# Mutating a minibinder against a DUF861 protein

The binder covers a patch of strand and loop where hydrophobic side chains lie among polar groups and exposed backbone. The patch belongs to a DUF861 domain-containing protein from a Gammaproteobacteria bacterium.

Target sequence, possibly a single domain: MAMKYFNKAQSKEISSLNIDGINAFLQDTVASENEAAPISGGFFRMEAGNPLEYTYSYDECKIMLEGEMSLTEKGGETVQMKPGDVVYFDAGTTITFSSESSGTAFYVGQRKFGVL

Starting binder, 74 residues: VKKKKKKKERRFKNFKRYIRNVAKNTKDPEFKRELAKLLKKLKTPEDIEKVMEELKEAMRKYGVQFGAQLYLQQ

Predicted structure:
Amino acid sequence: MAMKYFNKAQSKEISSLNIDGINAFLQDTVASENEAAPISGGFFRMEAGNPLEYTYSYDECKIMLEGEMSLTEKGGETVQMKPGDVVYFDAGTTITFSSESSGTAFYVGQRKFGVL
Amino acid sequence: VKKKKKKKERRFKNFKRYIRNVAKNTKDPEFKRELAKLLKKLKTPEDIEKVMEELKEAMRKYGVQFGAQLYLQQ
């Protein structure tokens, strides 16, 4: 099968990352079966709470869908993401994610399903 | 060598805590039982990688997003 369709994917429940004090949620929706260069796409939400720091071991794009989210690159700048904004991360990038309210993005990372 | 052992022990404790958090947050009793079995298999830091692969499969089976490696970065 070549095409996979996910009706109302944004409205589905997004699993908690299960980190006390950090209100972060992430749910892979789909992944390719390409062993050489897999991609996984899904939804990421930050809510108010302690920030989430993450170091990428793969390349990823994110597009902001709803709300607001602050992203700080380690040793670098902070950007404020609004709906429609796109951000890209090289493998090796360390980012701190936060929101004062709530923000949801869709991502595609170069990794196998569930590998994070 | 002492610093490597201390890092392994901290990673081991945190991995156990991750599994316990997942178990605490699920309402599925069968998934809770599977998580308890995995905790019993996790006896030393050397068990982490094998148990992690089994945990990935269990979480996929029950539709819960795996995030242990991200958790261990915290």
């Amino acid at each position: 099968m070549a095409m996979k369709y996910f009706n109302k994917a944004q409205s589905k429940e997004i699993s908690s990352l299960n980190i006390d004090g950090i209100n972060a949620f992430l749910q892979d929706t789909v992944a390719s079966e390409n062993e050489a260069a897999p991609i996984s796409g899904g939804f990421f939400r930050m809510e108010a709470g302690n920030p989430l720091e993450y170091t990428y071991s793969y390349d990823e794009c994110k597009i902001m869908l709803e709300g607001e989210m602050s992203l700080t690159e380690k040793g670098g700048e902070t950007v404020q993401m609004k709906p429609g904004d796109v951000v890209y991360f090289d493998a090796g990038t360390t980012i701190t994610f936060s929101s004062e309210s709530s923000g949801t993005a869709f991502y595609v990372g170069q990794r196998k399903f569930g590998v994070l | 060598v002492k610093k490597k052992k201390k890092k392994k022990e901290r990673r081991f404790k945190n991995f156990k805590r991750y599994i316990r958090n997942v178990a605490k947050n699920t309402k599925d009793p069968e998934f809770k039982r599977e998580l308890a079995k995995l905790l019993k298999k996790l006896k030393t830091p050397e068990d982490i990688e094998k148990v992690m692969e089994e945990l990935k499969e269990a979480m996929r089976k029950y539709g819960v997003q795996f995030g242990a490696q991200l958790y261990l970065q915290q």

Every structure and outcome here is a computational prediction, and none comes from an assay. Each round mutates the best design so far, beginning with the starting binder. Residues belong to the binder unless marked as the target's.

## 1. N21Q and F66Y

In helix 1, N21 hydrogen-bonds to the backbone of target N18. Loop residue F66 grazes target G114 and L116. Would dropping this pair mean missing a better binder?

Result: No, predicted binding declines sharply. The variant has no reliable pose. The longer amide may misplace a hydrogen bond, or the added hydroxyl may fit poorly.

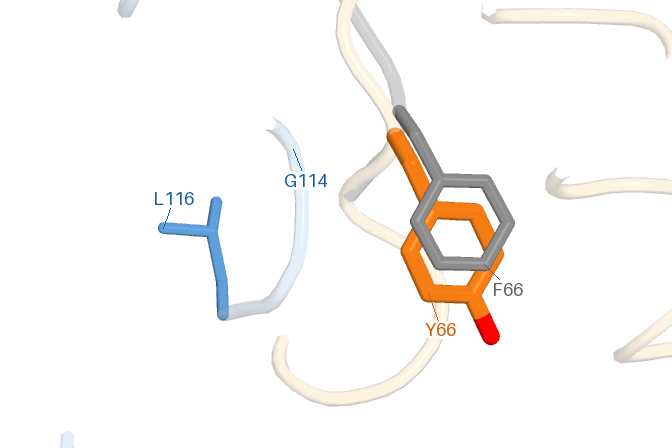
F66Y beside target G114 and L116, with the old side chain gray, the new one orange and target residues blue. The close-ups each come from a single predicted structure, whose polar contacts are dashed; a bond that most other predictions lack is treated as absent in the text.

## 2. Y18Q, N25L and Y71I

In helix 1, Y18 brushes target L17 and N18, and N25 hydrogen-bonds to target N18. In helix 4, Y71 rests on target N18 and I19. What is the binding outcome?

Result: A large predicted reduction, with placement uncertain. Leucine cannot make that side-chain hydrogen bond, and two aromatic rings disappear, so any of the three could contribute.

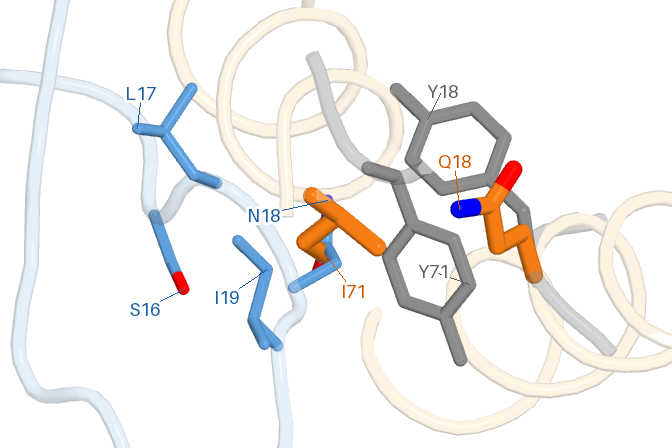
Y71I and Y18Q, overlaid on the earlier pose, near target L17, N18 and I19.

## 3. Y18L and F66Y

Y18 lightly touches target L17 and N18, as F66 does target G114 and L116. Do these mutations improve on the best design so far?

Result: No, modelled binding falls steeply, and no dependable pose emerges. F66Y recurs, which casts suspicion on it without clearing Y18L.

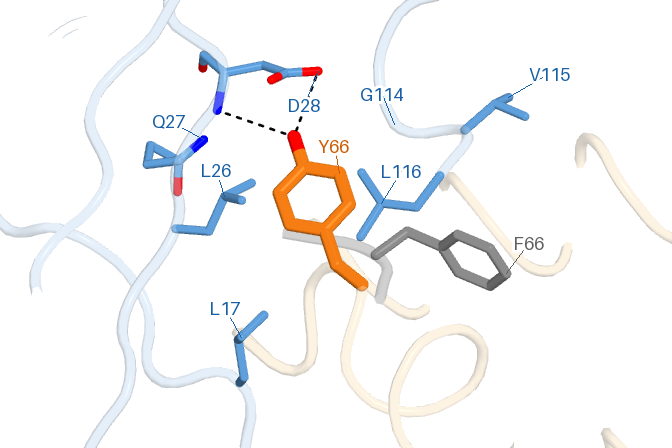
F66Y with target residues including G114, V115 and L116.

## 4. V64Y and F66L

Loop residue V64 only skims target S15, while F66 skims target G114 and L116. Would skipping this variant cost us a better binder?

Result: No, it is predicted to bind far worse and cannot be placed reliably. Such faint original contacts explain little, though the loop's shape may change.

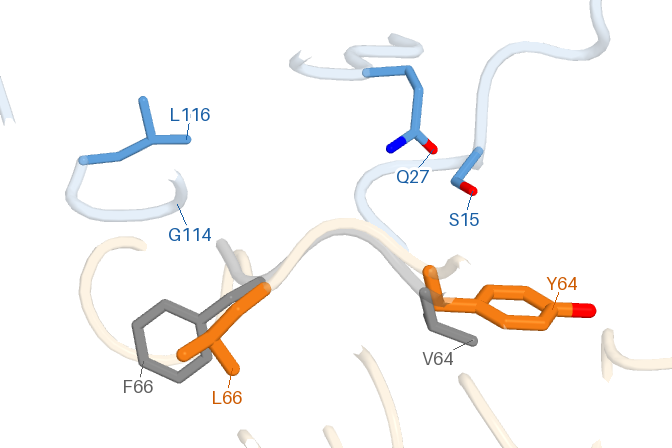
F66L and V64Y near target S15, G114 and L116.

## 5. Y71H and Q73E

Y71 lies against target N18 and I19. Q73, also in helix 4, lies against target Y54 and hydrogen-bonds to the backbone of target T55. What happens to binding?

Result: A large computed reduction, with no settled pose. Histidine offers less hydrophobic surface, and glutamate lacks glutamine's hydrogen-bond donor; either could matter.

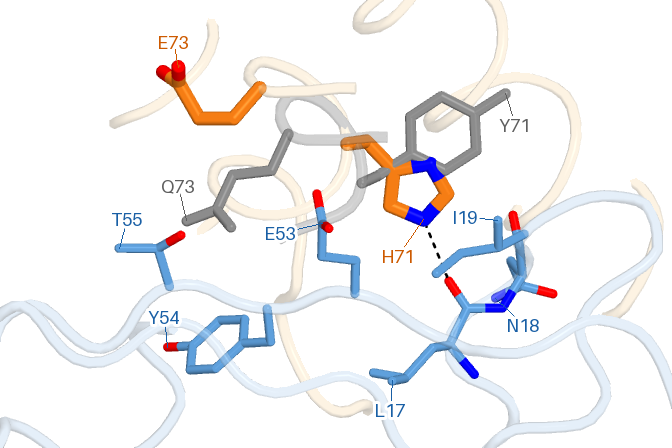
Y71H and Q73E with target I19, Y54 and T55.

## 6. L70P and Y71M

In helix 4, L70 nestles among target L17, Y54 and L116, while Y71 meets target N18 and I19. Has binding improved?

Result: No, predicted binding drops heavily and the pose is unresolved. Proline may distort the helix and shrink its hydrophobic contact, although Y71M could contribute.

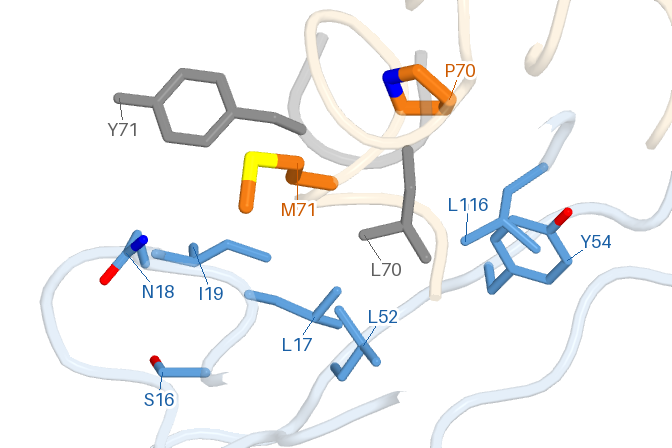
Y71M and L70P among target L17, I19, Y54 and L116.

## 7. N21Y and A68S

N21 bonds to the backbone of target N18, and A68 in helix 4 just reaches target L116. Would leaving these out lose a better binder?

Result: No, expected binding is much weaker, without a trustworthy pose. Tyrosine may be too bulky, or serine may weaken the helix.

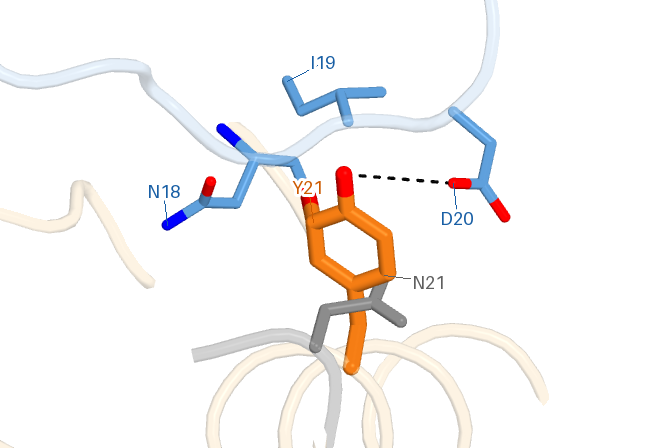
N21Y beside target N18, I19 and D20.

## 8. Y18R, V64S and Q65D

Y18 grazes target L17 and N18, and V64 grazes target S15. Loop residue Q65 lies along target L26, Q27 and D28, hydrogen-bonding to target S15 and the D28 backbone. What is the outcome?

Result: A large predicted reduction, leaving placement unclear. Aspartate is shorter than glutamine and might be repelled by target D28, but its effect is not isolated.

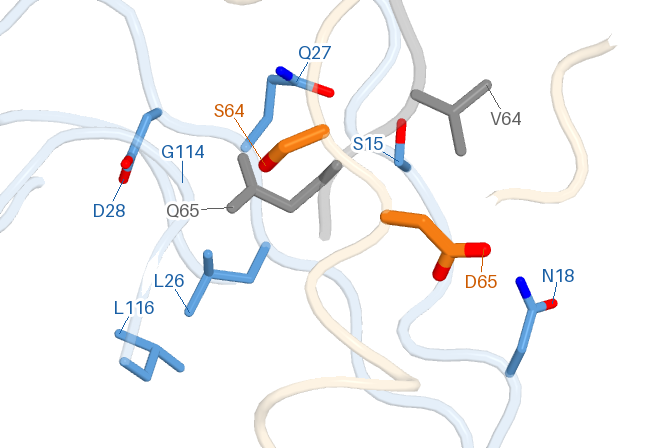
Q65D and V64S near target S15, Q27 and D28.

## 9. Q65R and F66Y

Q65 follows the target's L26–D28 strand, and F66 brushes target G114 and L116. Does this version bind better?

Result: No, computed binding is far poorer, with no credible pose. Arginine could pair with target D28, but any such benefit fails to rescue this combination.

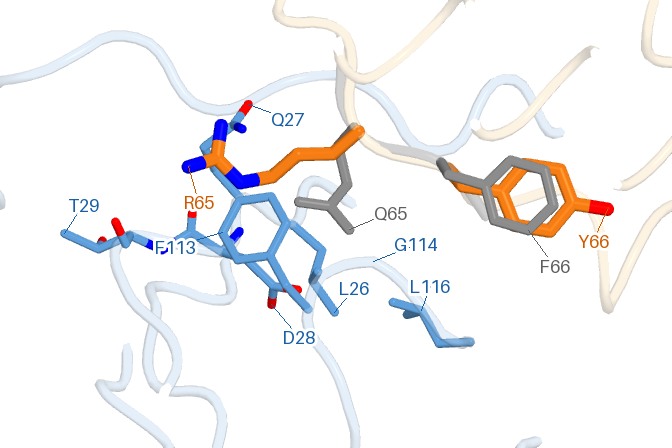
Q65R and F66Y, overlaid on the earlier pose, near target D28, G114 and L116.

## 10. N21E and Y71R

N21 hydrogen-bonds to the backbone of target N18, while Y71 covers target N18 and I19. Would discarding this pair mean missing an improvement?

Result: No, predicted binding declines greatly and the pose is uncertain. Glutamate loses a donor, and arginine may suit hydrophobic target I19 poorly.

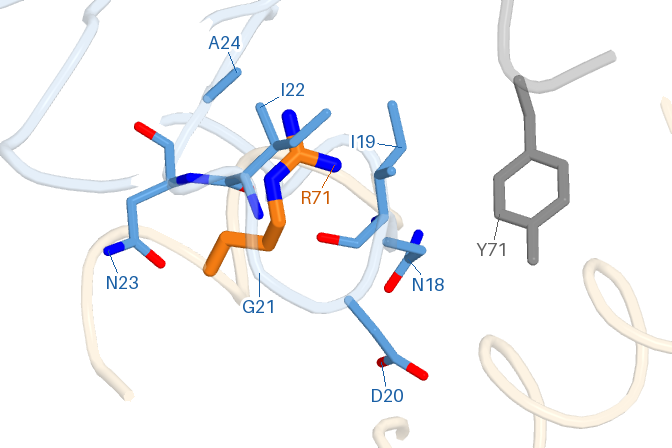
Y71R, overlaid on the earlier pose, near target N18, I19 and D20.

## 11. R17K, K56R and G67A

R17 in helix 1 makes no lasting target contact. K56 in helix 3 grazes target V115, and loop residue G67 grazes target L116. What is the binding outcome?

Result: A predicted improvement, and all three mutations carry forward. R56 rests on target K112, F113 and V115 and hydrogen-bonds to the F113 backbone, despite sharing K112's positive charge. A67 presses against target L116, while K17 still has no lasting contact.

Elsewhere, R60 reaches target F113 and the backbone of target A31, and Q65 bonds to target Q27. N21, N25 and Y71 lose their contacts with target N18. Arginine's broad tip and alanine's methyl plausibly grip the target's C-terminal tail better, though no single mutation can take the credit.

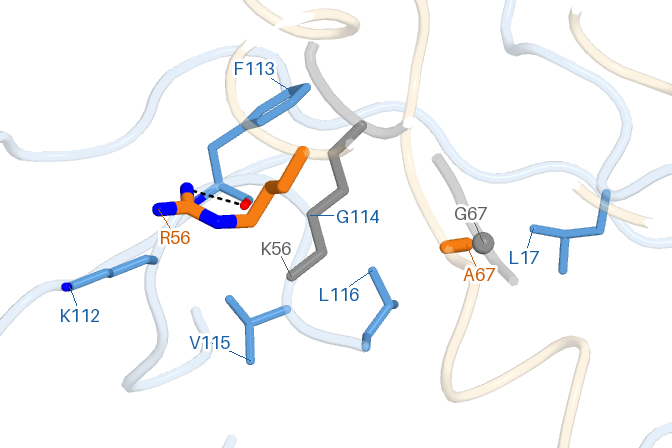
K56R and G67A along target K112, F113, V115 and L116.

## 12. F66P and Q69E

F66 now sits against target G114. Q69 in helix 4 contacts target L116, including a hydrogen bond between their backbones. Does this pair improve on the best design so far?

Result: Yes, predicted binding improves greatly, and both mutations stay. P66 fits against target F113 and G114, and E69 preserves the old contacts. R56 gains target G114 but leaves target F113, L70 gains target L52, and R60 loses its bond to target A31.

Proline may hold the loop in a shape that suits the target's tail, as tyrosine or leucine might not. The share due to Q69E is unknown.

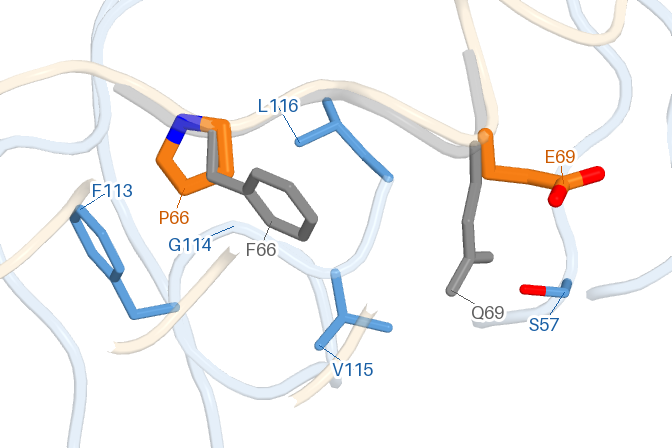
F66P and Q69E beside target F113, G114 and L116.

## 13. Y71Q and Q74N

Y71 and the terminal Q74 both lean on target I19, and Q74 hydrogen-bonds to the backbone of target E53. Would dropping this variant forfeit a better binder?

Result: No, modelled binding is far weaker, with no reliable placement. Losing the ring and shortening the amide may uncover target I19.

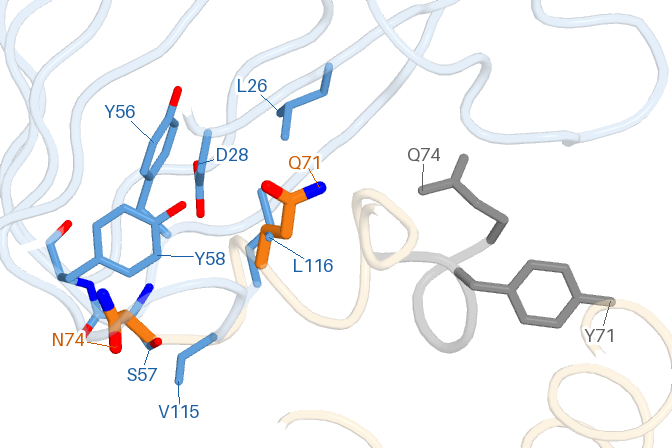
Y71Q and Q74N, overlaid on the earlier pose, with target residues including D28, Y56 and L116.

## 14. Q65G, A67I and Y71Q

Q65 lies along target L26–D28 and hydrogen-bonds to target Q27 and D28. A67 meets target L116, and Y71 meets target I19. What happens to binding?

Result: A large predicted reduction, without a convincing pose. Glycine removes a well-connected side chain, isoleucine may crowd the loop, and glutamine lacks tyrosine's ring.

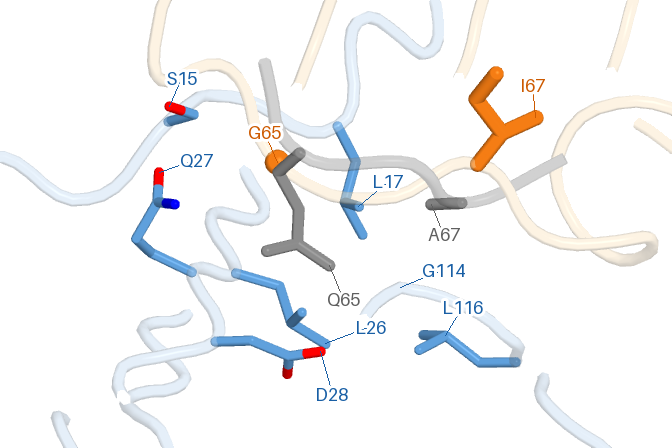
Q65G and A67I near target Q27, D28 and L116.

## 15. E57D and L70I

E57 in helix 3 has no persistent target contact. L70 sits among target L17, L52, Y54 and L116. Has binding improved?

Result: No, predicted binding is on a par, so neither mutation is kept. D57 makes no persistent contact, and I70 keeps the same neighbours, although A67 loses its packing against target L116. The site apparently accepts either hydrophobic isomer.

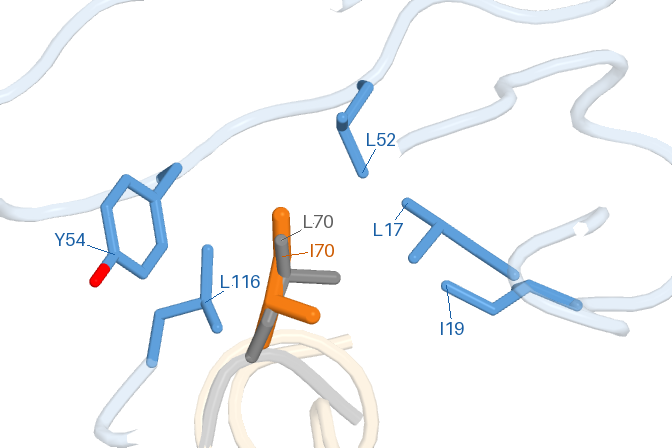
L70I among target L17, L52, Y54 and L116.

## 16. K13R, T44S and L70I

K13 in helix 1 and loop residue T44 make no steady target contact, while L70 occupies its hydrophobic site. Would omitting these mean missing a better binder?

Result: No, expected binding is about the same, and the best design so far stands. R13 and S44 gain no contacts. I70 again matches leucine's partners, and A67 again slips from target L116.

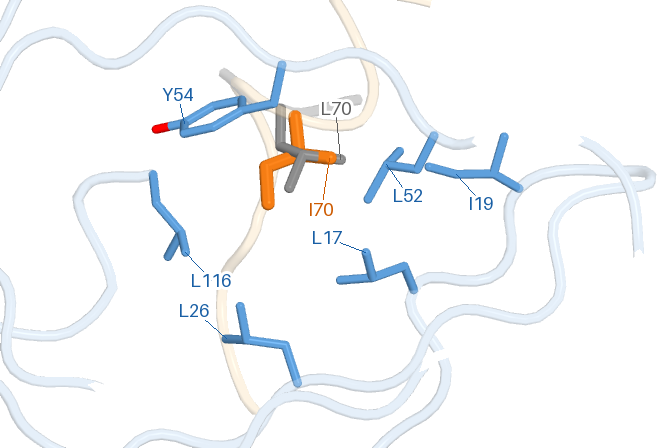
L70I with target L17, L52, Y54 and L116.

## 17. R60S, Q65N and A67P

R60 in helix 3 rests on target F113, Q65 bonds to target Q27 and D28, and A67 touches target L116. What is the outcome?

Result: A large computed reduction, with the pose unresolved. Serine and asparagine may be too short to reach, and a second consecutive proline may strain the loop.

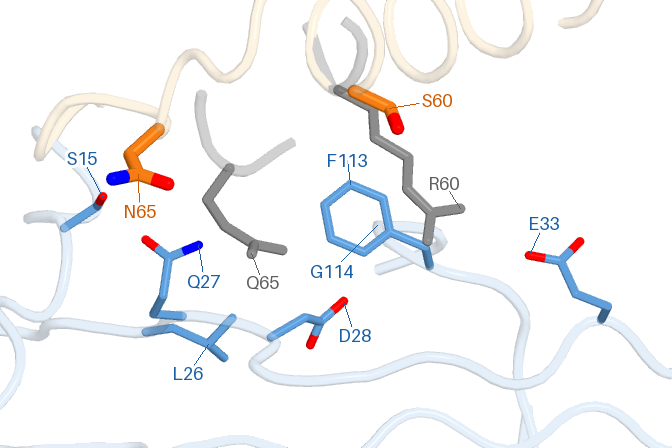
Q65N and R60S, overlaid on the earlier pose, near target Q27, D28 and F113.

## 18. R11E and L70I

R11 in helix 1 has no lasting target contact, and L70 contacts target L17, L52, Y54 and L116. Does this version bind better?

Result: No, predicted binding falls sharply, with no dependable pose. Since L70I is tolerated in rounds 15 and 16, R11E is the likelier cause. The contacts do not explain why.

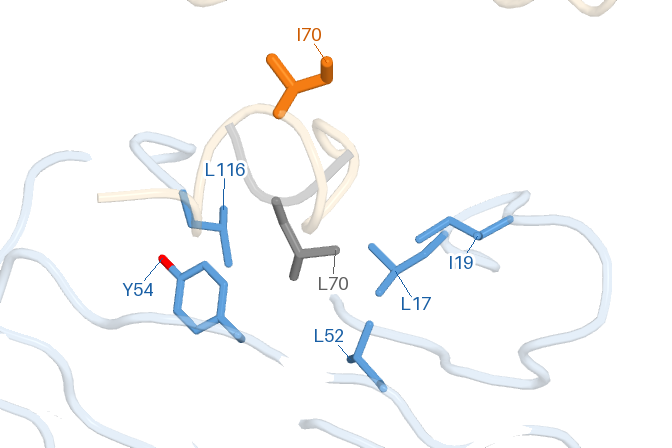
L70I, overlaid on the earlier pose, among target L17, L52, Y54 and L116.

## What this target wants

The best design overall comes from round 12 and carries R17K, K56R, F66P, G67A and Q69E. It is predicted to bind far better than the start, with a confidently modelled interface.

Final binder: VKKKKKKKERRFKNFKKYIRNVAKNTKDPEFKRELAKLLKKLKTPEDIEKVMEELREAMRKYGVQPAAELYLQQ

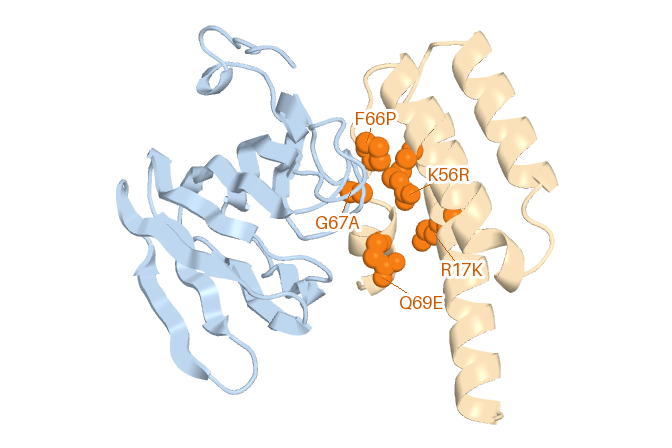
The final complex, with the target pale blue, the binder pale orange and side chains that differ from the start as orange spheres.

The predictions favor a close fit around the target's F113–L116 tail. Long arginines at 56 and 60, proline at 66 and small alanine at 67 supply the packing, while A68 and E69 bond to target L116 through their backbones.

They also favor glutamine at 65 along target L26–D28, leucine or isoleucine at 70, and tyrosine at 71 against target I19. Glutamines at 73 and 74 reach the backbone of target T55 and E53, respectively.

The predictions discourage replacing Q65 or Y71, tyrosine at 66, proline at 70 and charge reversal at 11. Each warning comes from combined mutations, so it applies more firmly to the combinations tried than to any single residue.